Fitting a nanobody to a DUF4142 domain

How does a binder hold a surface where acidic side chains sit among small polar and hydrophobic ones? Each buried charge needs a partner, and each nonpolar patch a matching shape. Our example is a largely helical site on a DUF4142 domain-containing protein from Bacteroidales. Every structure here, and every verdict on whether binding rises, falls or holds, comes from computation rather than measurement.

The target: MKKLLLSLLTVSLILTSCGGTSPVKFNDTIVEANETISHVSDSYTETLSAAIASGSYESIAAATDSALVKIDAELDIVKALEAPKGAEEFKNAALKTYQDLRAIVEAGRKFTTLTEESSDEEFDKISDEYDAKMDAYNASFEQLVNTQKAYAKGAGYELK

The starting nanobody: QVQLVESGGGLVQAGGSLRLSCAASRRTSIFQTMAWFRQAPGKEREFVAKILSDGGTTTYGDSVKGRFTISRDKGKNTVYLQMDSLKPEDTAVYYCAATFAWLDSVAESKFYYWGQGTQVTVSS

Predicted starting complex, target first:
């Protein structure tokens, strides 16, 4: 599921505080991080889907490591941002969303423990954990969109 | 090994309706994308509709827009196709398809799970 955050449009007076990142630069940094996170999620879920279908998980360890590097880089970028006034919930929702994707990717690694001799029950256990992480991510992303909208409205910006 | 199983096909007069169902044969991970494809005699298989696991993000082929509705049960591997205002050109074998990936694409090569198909025949 591809979910994109929107860029802020300037509609009224500039609401820049004396310290920290400007509201537009803050929003656009998170939008860029979210684009990277969305590409990571799409690529990882497709790679894992192909692996499950073939019963061959040889590519998943490397795919997991690559995804974690990219997710952790975006977490570091967003953690380093100083949230402008009224953007704290928006920043926290971004961090939560990216951490939940990290949890999906770590749950996906567990498929590498399966062999041709593994039972359906063993597969189902790993799949249930993976699905739970997918549900958490979807909920966190919905919250991220909602907090972006609330921040833009409270700051007098329009979302593009 | 999970299989997709279609049901609800049959013979119907032009202008009529049918509802197709598809379910996984056993419990498995939740398919993030489920879809319907169809193949008329002598033609290539074509995309009909897809739905994501959120239950509300849908895509339709141009020839079925406004007449067909795809839906699914939240948290389950069941998908439905409500087919209204059926035309003779809708006559085909209808296939359920699924994957664990989130798909923007409608390409059949991106779907890893397929049913055996159910026949829909629309008479004049």
């Amino acid at each position: 599921m591809k979910k994109l955050l929107l860029s802020l449009l300037t509609v009224s007076l500039i609401l820049t505080s004396c310290g920290g990142t400007s509201p537009v630069k803050f929003n656009d940094t998170i939008v860029e991080a979210n684009e990277t996170i969305s590409h990571v999620s799409d690529s990882y879920t497709e790679t894992l889907s192909a692996a499950i279908a073939s019963g061959s998980y040889e590519s998943i360890a490397a795919a997991t490591d690559s995804a974690l590097v990219k997710i952790d880089a975006e977490l570091d970028i967003v953690k380093a941002l100083e949230a402008p006034k009224g953007a704290e919930e928006f920043k926290n929702a971004a961090l939560k969303t990216y951490q939940d994707l990290r949890a999906i990717v770590e749950a996906g690694r567990k498929f590498t423990t399966l062999t041709e001799e593994s039972s359906d029950e063993e597969f189902d256990k790993i799949s249930d954990e993976y699905d739970a992480k997918m549900d958490a991510y979807n909920a966190s992303f919905e919250q991220l969109v909602n907090t972006q909208k609330a921040y833009a409205k409270g700051a007098g910006y329009e979302l593009k | 090994q999970v299989q997709l199983v279609e049901s609800g096909g049959g013979l119907v007069q032009a202008g009529g309706s049918l509802r197709l169902s598809c379910a996984a044969s056993r419990r498995t991970s939740i398919f993030q994308t489920m879809a319907w494809f169809r193949q008329a005699p002598g033609k290539e298989r074509e995309f009909v509709a897809k739905i994501l696991s959120d239950g509300g993000t849908t895509t339709y082929g141009d020839s079925v827009k406004g007449r067909f509705t795809i839906s699914r049960d939240k948290g389950k591997n069941t998908v439905y196709l409500q087919m209204d205002s059926l035309k003779p050109e809708d006559t085909a074998v209808y296939y359920c398809a699924a994957t664990f990936a989130w798909l923007d694409s409608v390409a059949e090569s991106k779907f890893y799970y397929w049913g055996q198909g159910t026949q829909v025949t629309v008479s004049s």

Numbering runs sequentially along each chain. Each variant is made from, and compared with, the best design so far.

Problem. The binder's Phe100, in CDR3, rests against the target's Ser49 and Ile52, and its backbone hydrogen-bonds to Ser49. What does Phe100 to Asn do to predicted affinity?

Solution. It lowers it. The variant cannot be placed reliably on the target, perhaps because a polar amide is a poor partner for Ile52.

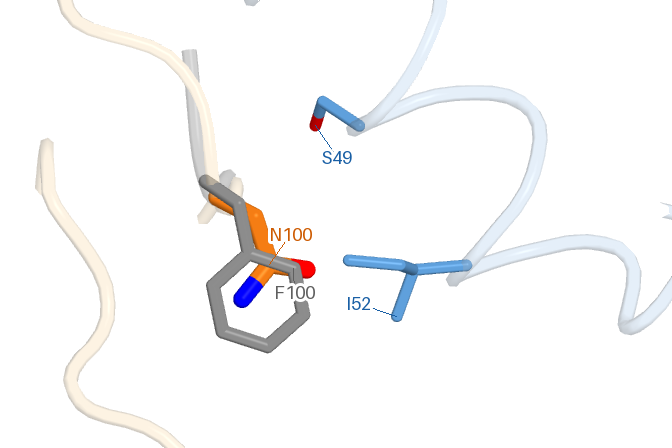
Phe100 to Asn beside target Ser49 and Ile52, with the old side chain gray, the new one orange and target residues blue. In every panel, a dashed line is a polar contact in that particular model; only those that persist from model to model count as bonds in the text.

Problem. In CDR3, Lys110 forms a salt bridge with the target's Glu46. Should Phe100 to Trp with Lys110 to Tyr be considered a gain-of-binding variant?

Solution. No, predicted binding falls sharply, and the pose is uncertain. The larger ring or the missing charge could be responsible.

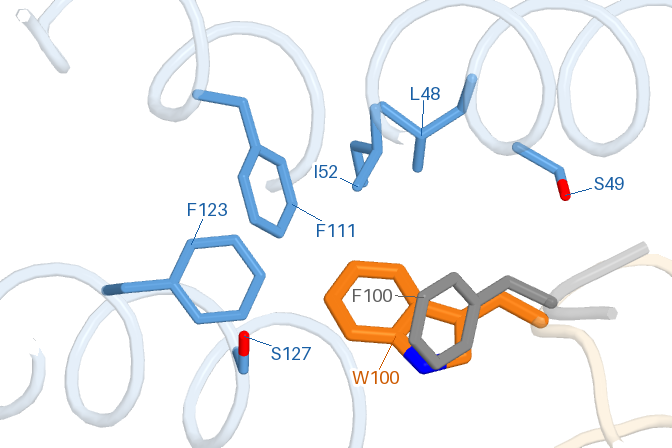
Phe100 to Trp near target Leu48, Ser49, Ile52 and Phe123.

Problem. Tyr112, also in CDR3, lies on the target's Ser49, Ala50 and Ala53. Is it true that Tyr112 to Phe would leave binding unaffected?

Solution. No, binding is predicted to drop, with no dependable pose. Only a hydroxyl is removed, which suggests that a polar group matters here.

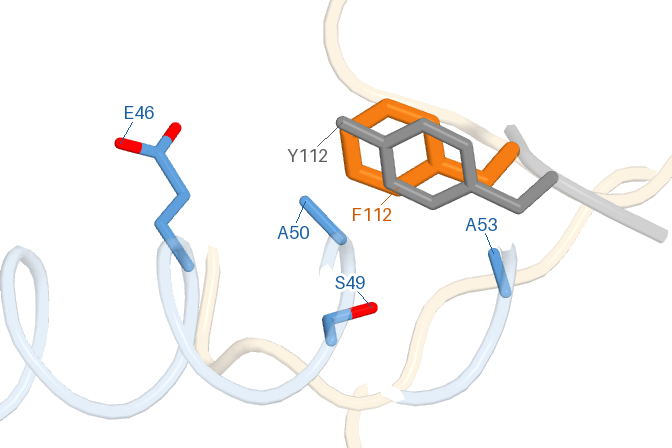
Tyr112 to Phe beside target Glu46, Ser49, Ala50 and Ala53.

Problem. Arg27, in CDR1, pairs with the target's Asp128. Does Arg27 to Lys, together with Tyr112 to Arg, confer improved recognition?

Solution. No, predicted recognition is much worse, and the placement is unresolved. Lysine keeps the charge at 27 while position 112 loses its ring, but their effects cannot be separated.

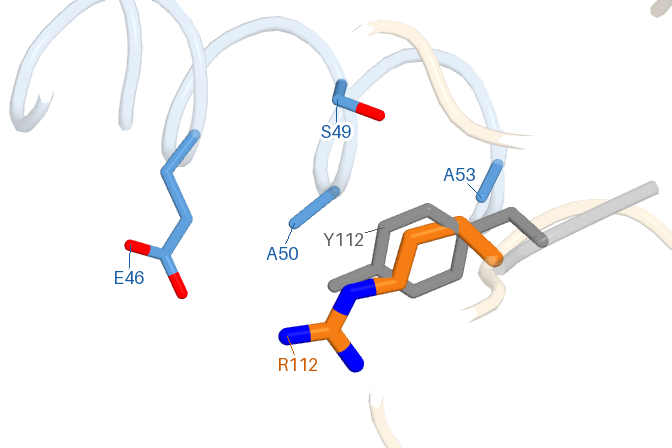
Tyr112 to Arg beside target Glu46, Ser49, Ala50 and Ala53.

Problem. Ser29, in CDR1, hydrogen-bonds to the target's Asp131. What does Ser29 to Arg do to affinity?

Solution. It lowers predicted affinity greatly, leaving no trustworthy pose. Although arginine complements aspartate in charge, it may be too long for this space.

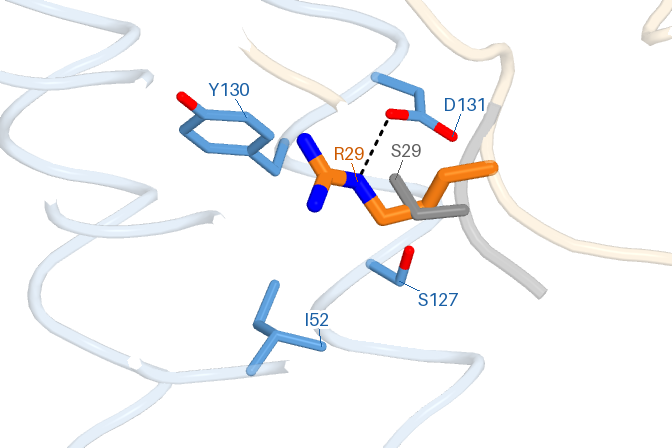
Ser29 to Arg near target Ser127, Tyr130 and Asp131.

Problem. Asp104, in CDR3, forms a salt bridge with the target's Lys2 but sits near its like-charged Asp42. Should Asp104 to Ser be considered a gain of binding?

Solution. No, the prediction is about neutral. Serine only grazes Asp42, and the binder's Leu52 leaves the target's Met1. Losing an attraction and a repulsion together may cancel out. Asp104 stays.

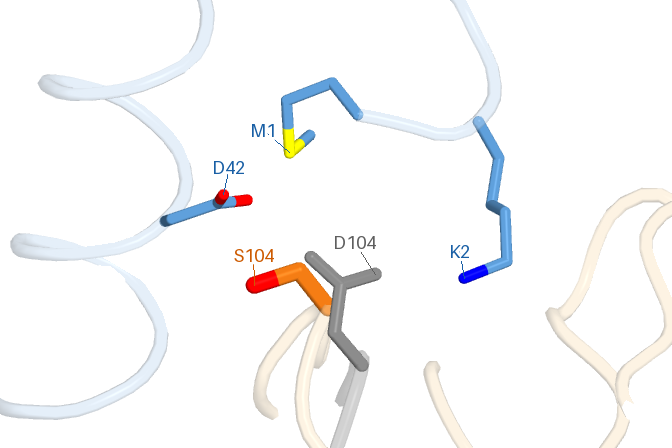
Asp104 to Ser near target Met1, Lys2 and Asp42.

Problem. Return to Tyr112, over the target's Ser49, Ala50 and Ala53. Is it true that Tyr112 to Lys would leave binding unaffected?

Solution. No, predicted binding drops steeply, and no reliable arrangement emerges. A flexible, charged chain probably covers these small residues less well than a ring.

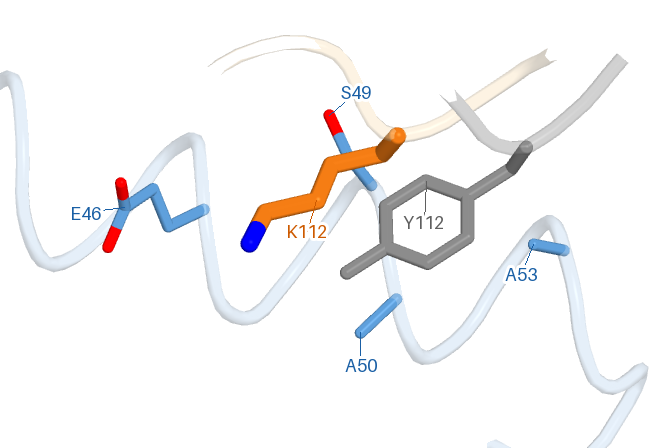
Tyr112 to Lys beside target Glu46, Ser49, Ala50 and Ala53.

Problem. Trp102, in CDR3, touches the target's Met1, Ser41, Thr45, Met134 and Tyr137. Does Trp102 to Phe, with Ser29 to Glu beside the target's Asp131, improve recognition?

Solution. No, predicted recognition worsens greatly, and the pose is in doubt. Glutamate may repel Asp131 and the smaller ring may cover less surface; either could contribute.

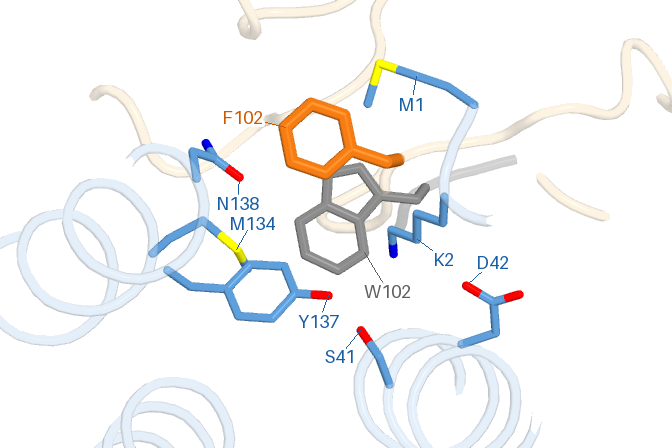
Trp102 to Phe near target Met1, Ser41, Met134 and Tyr137.

Problem. Leu52, in CDR2, leans on the target's Met1. What does Leu52 to Met do to affinity?

Solution. It raises predicted affinity, and the replacement is carried forward. Met52 itself makes no steady target contact. However, the binder's Asp54 gains a salt bridge to Lys2 and its Gln32 a hydrogen bond to the Met1 backbone, while some contacts with the helices, including Ser29 to Asp131, fade. The benefit may be indirect, through a resettling of the target's N-terminus.

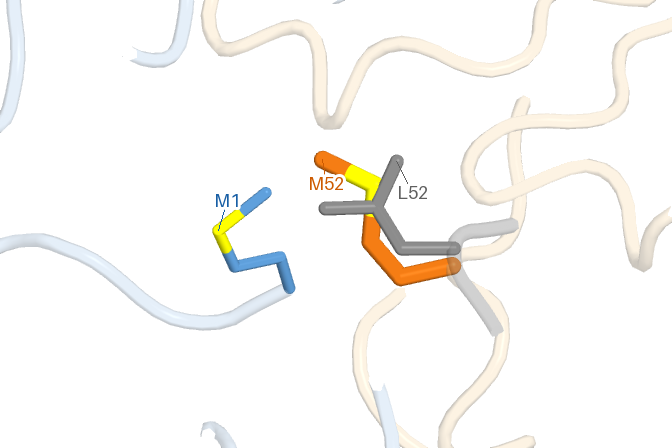
Leu52 to Met near target Met1.

Problem. Arg26, in CDR1, forms salt bridges with the target's Asp120 and Asp124. Trp102 now lies along target Met1, Lys2 and Lys3, hydrogen-bonding through the backbone to Lys3. Should Arg26 to Phe with Trp102 to Asp be considered a gain of binding?

Solution. No, the predicted loss is large, with no credible pose. Phenylalanine cannot form salt bridges and aspartate lacks tryptophan's broad surface, so both are suspects.

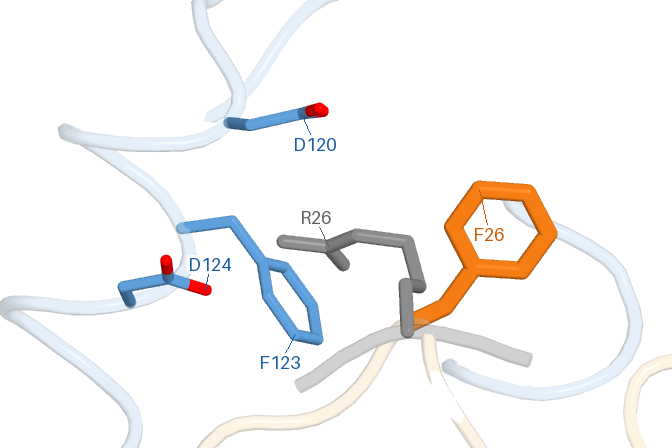
Arg26 to Phe near target Asp120, Phe123 and Asp124, with the variant laid onto the earlier design's pose.

Problem. Tyr112 now covers the target's Glu46, Ser49 and Ala50, hydrogen-bonding to Glu46. Is it true that Tyr112 to His would leave binding unaffected?

Solution. No, binding is predicted to rise, and His112 is kept. It covers the same residues but hydrogen-bonds to Ser49. Nearby, the binder's Phe100 reaches Leu48 and its Tyr113 bonds to the Ser49 backbone, though the Asp54 salt bridge and Ile30's backbone bond to target Asp131 lapse. Given the results with phenylalanine and lysine, a compact polar ring seems to suit this spot.

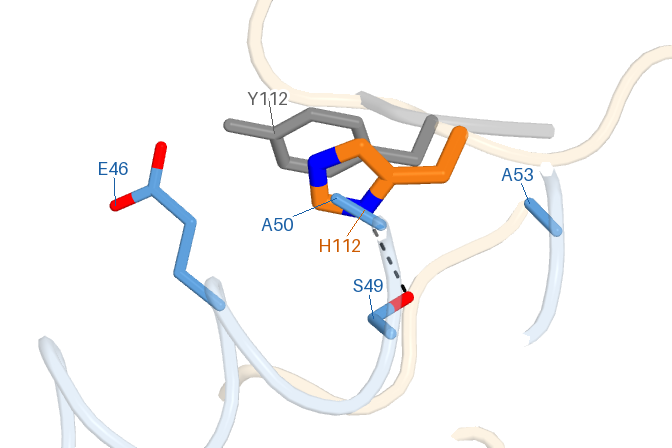
Tyr112 to His beside target Glu46, Ser49, Ala50 and Ala53.

Problem. Lys110 still pairs with the target's Glu46. Does Lys110 to Asn confer improved recognition?

Solution. No, predicted recognition is far worse. Asparagine scarcely reaches Glu46, and the binder's Ala101 loses the target's Thr45. The position probably needs lysine's length and charge.

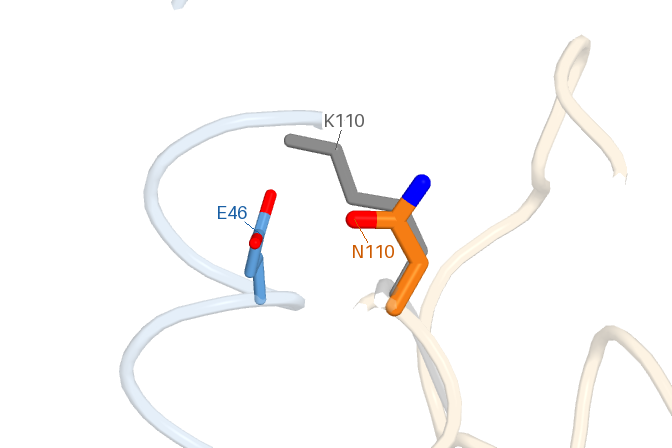
Lys110 to Asn beside target Glu46.

Problem. In the best design so far, Ser29 again hydrogen-bonds to the target's Asp131. What does Ser29 to Gly do to affinity?

Solution. It lowers predicted affinity greatly. Glycine's backbone bonds to target Ser127 instead, and Phe100 slips off Leu48. Removing the side chain may cost both an anchor and loop stiffness.

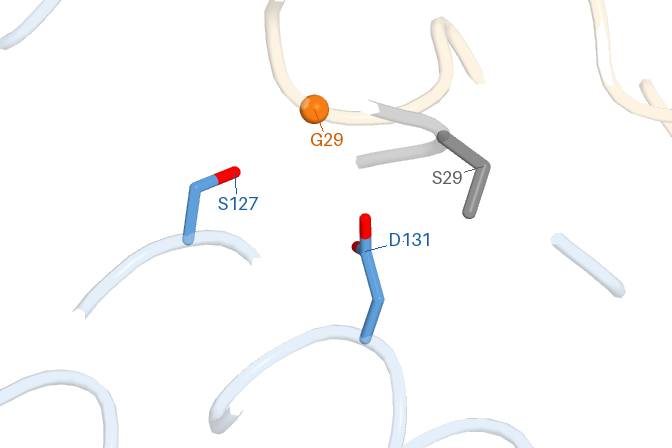
Ser29 to Gly near target Ser127 and Asp131.

Problem. Phe100 touches the target's Leu48, Ser49 and Ile52, while His112 hydrogen-bonds to Ser49. Should Phe100 to Leu with His112 to Tyr be considered a gain of binding?

Solution. No, it is predicted to lose binding. Leu100 keeps Leu48 and Ser49 but misses Ile52, and Tyr112 bonds to Glu46 again. Undoing the earlier histidine gain could explain this, so leucine's own effect remains open.

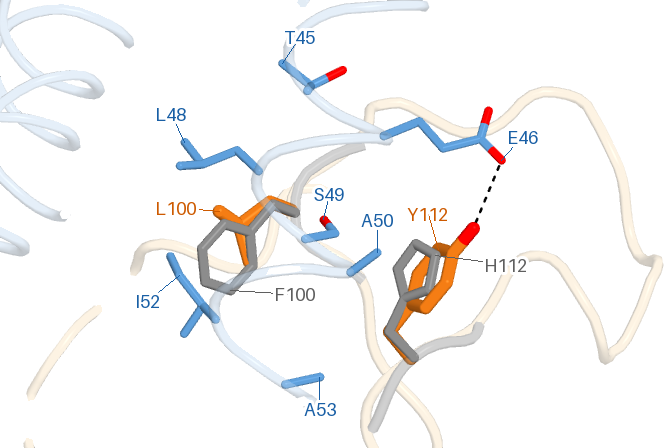
Phe100 to Leu and His112 to Tyr near target Glu46, Leu48, Ser49 and Ile52.

Problem. Take Ser29, bonded to the target's Asp131, and Phe100, against its Leu48, Ser49 and Ile52. Is it true that Ser29 to Thr with Phe100 to Leu would leave binding unaffected?

Solution. No, predicted binding rises greatly, and both are carried forward. Thr29 hydrogen-bonds to Ser127 and rests against Tyr130, while Leu100 keeps all of phenylalanine's partners. The binder's Ile30 regains its bond to Asp131, and Asp54 its salt bridge to Lys2. Threonine's methyl plausibly adds packing, but neither replacement can be credited alone.

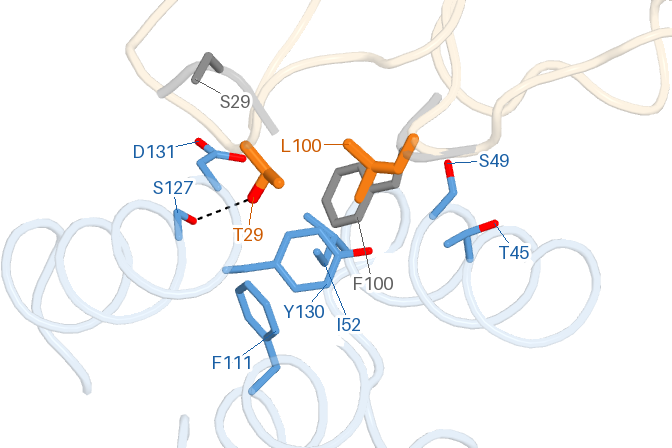
Phe100 to Leu and Ser29 to Thr near target Ser49, Ile52, Ser127, Tyr130 and Asp131.

Problem. Thr29 engages the target's Ser127 and Tyr130, and Trp102 its Met1, Lys2 and Lys3. Does Thr29 to Ser with Trp102 to Val improve recognition?

Solution. No, predicted recognition worsens greatly, and the pose shifts. Ser29 only brushes Asp131, Val102 retains just Lys3, and the binder's Arg27 loses its salt bridge to Asp128. Both smaller side chains may leave gaps.

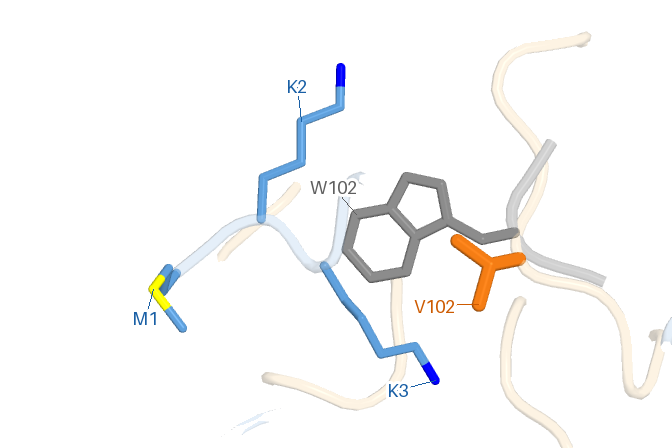
Trp102 to Val beside target Met1, Lys2 and Lys3.

The best design overall carries Ser29 to Thr, Leu52 to Met, Phe100 to Leu and Tyr112 to His. It is predicted to bind far better than the start, with a confidently modelled interface.

Its sequence: QVQLVESGGGLVQAGGSLRLSCAASRRTTIFQTMAWFRQAPGKEREFVAKIMSDGGTTTYGDSVKGRFTISRDKGKNTVYLQMDSLKPEDTAVYYCAATLAWLDSVAESKFHYWGQGTQVTVSS

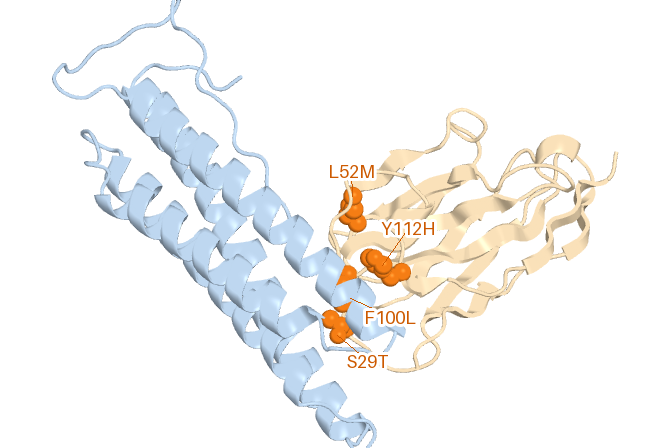
The final complex, with the target pale blue, the binder pale orange and side chains that differ from the start as orange spheres.

What, then, does this target want? The predictions favor positive side chains facing its acids: binder Lys110 at Glu46, and probably Arg26 and Arg27 at Asp120, Asp124 and Asp128, though the arginines were never changed alone. Along the helix bearing Ser49, they favor a moderately sized hydrophobic residue at binder position 100 and a compact polar ring at 112. Position 29 appears to need a small side chain with a hydroxyl, with threonine fitting against the target's Ser127 and Tyr130.

At the target's N-terminus, the models favor keeping the binder's broad Trp102, although it too was only replaced in pairs, and Asp54 opposite Lys2, with Met52 apparently helping indirectly. They argue against arginine or glycine at 29, asparagine at 100 or 110, and phenylalanine or lysine at 112. Even on an acidic surface, a positive charge seems useful only where its side chain fits.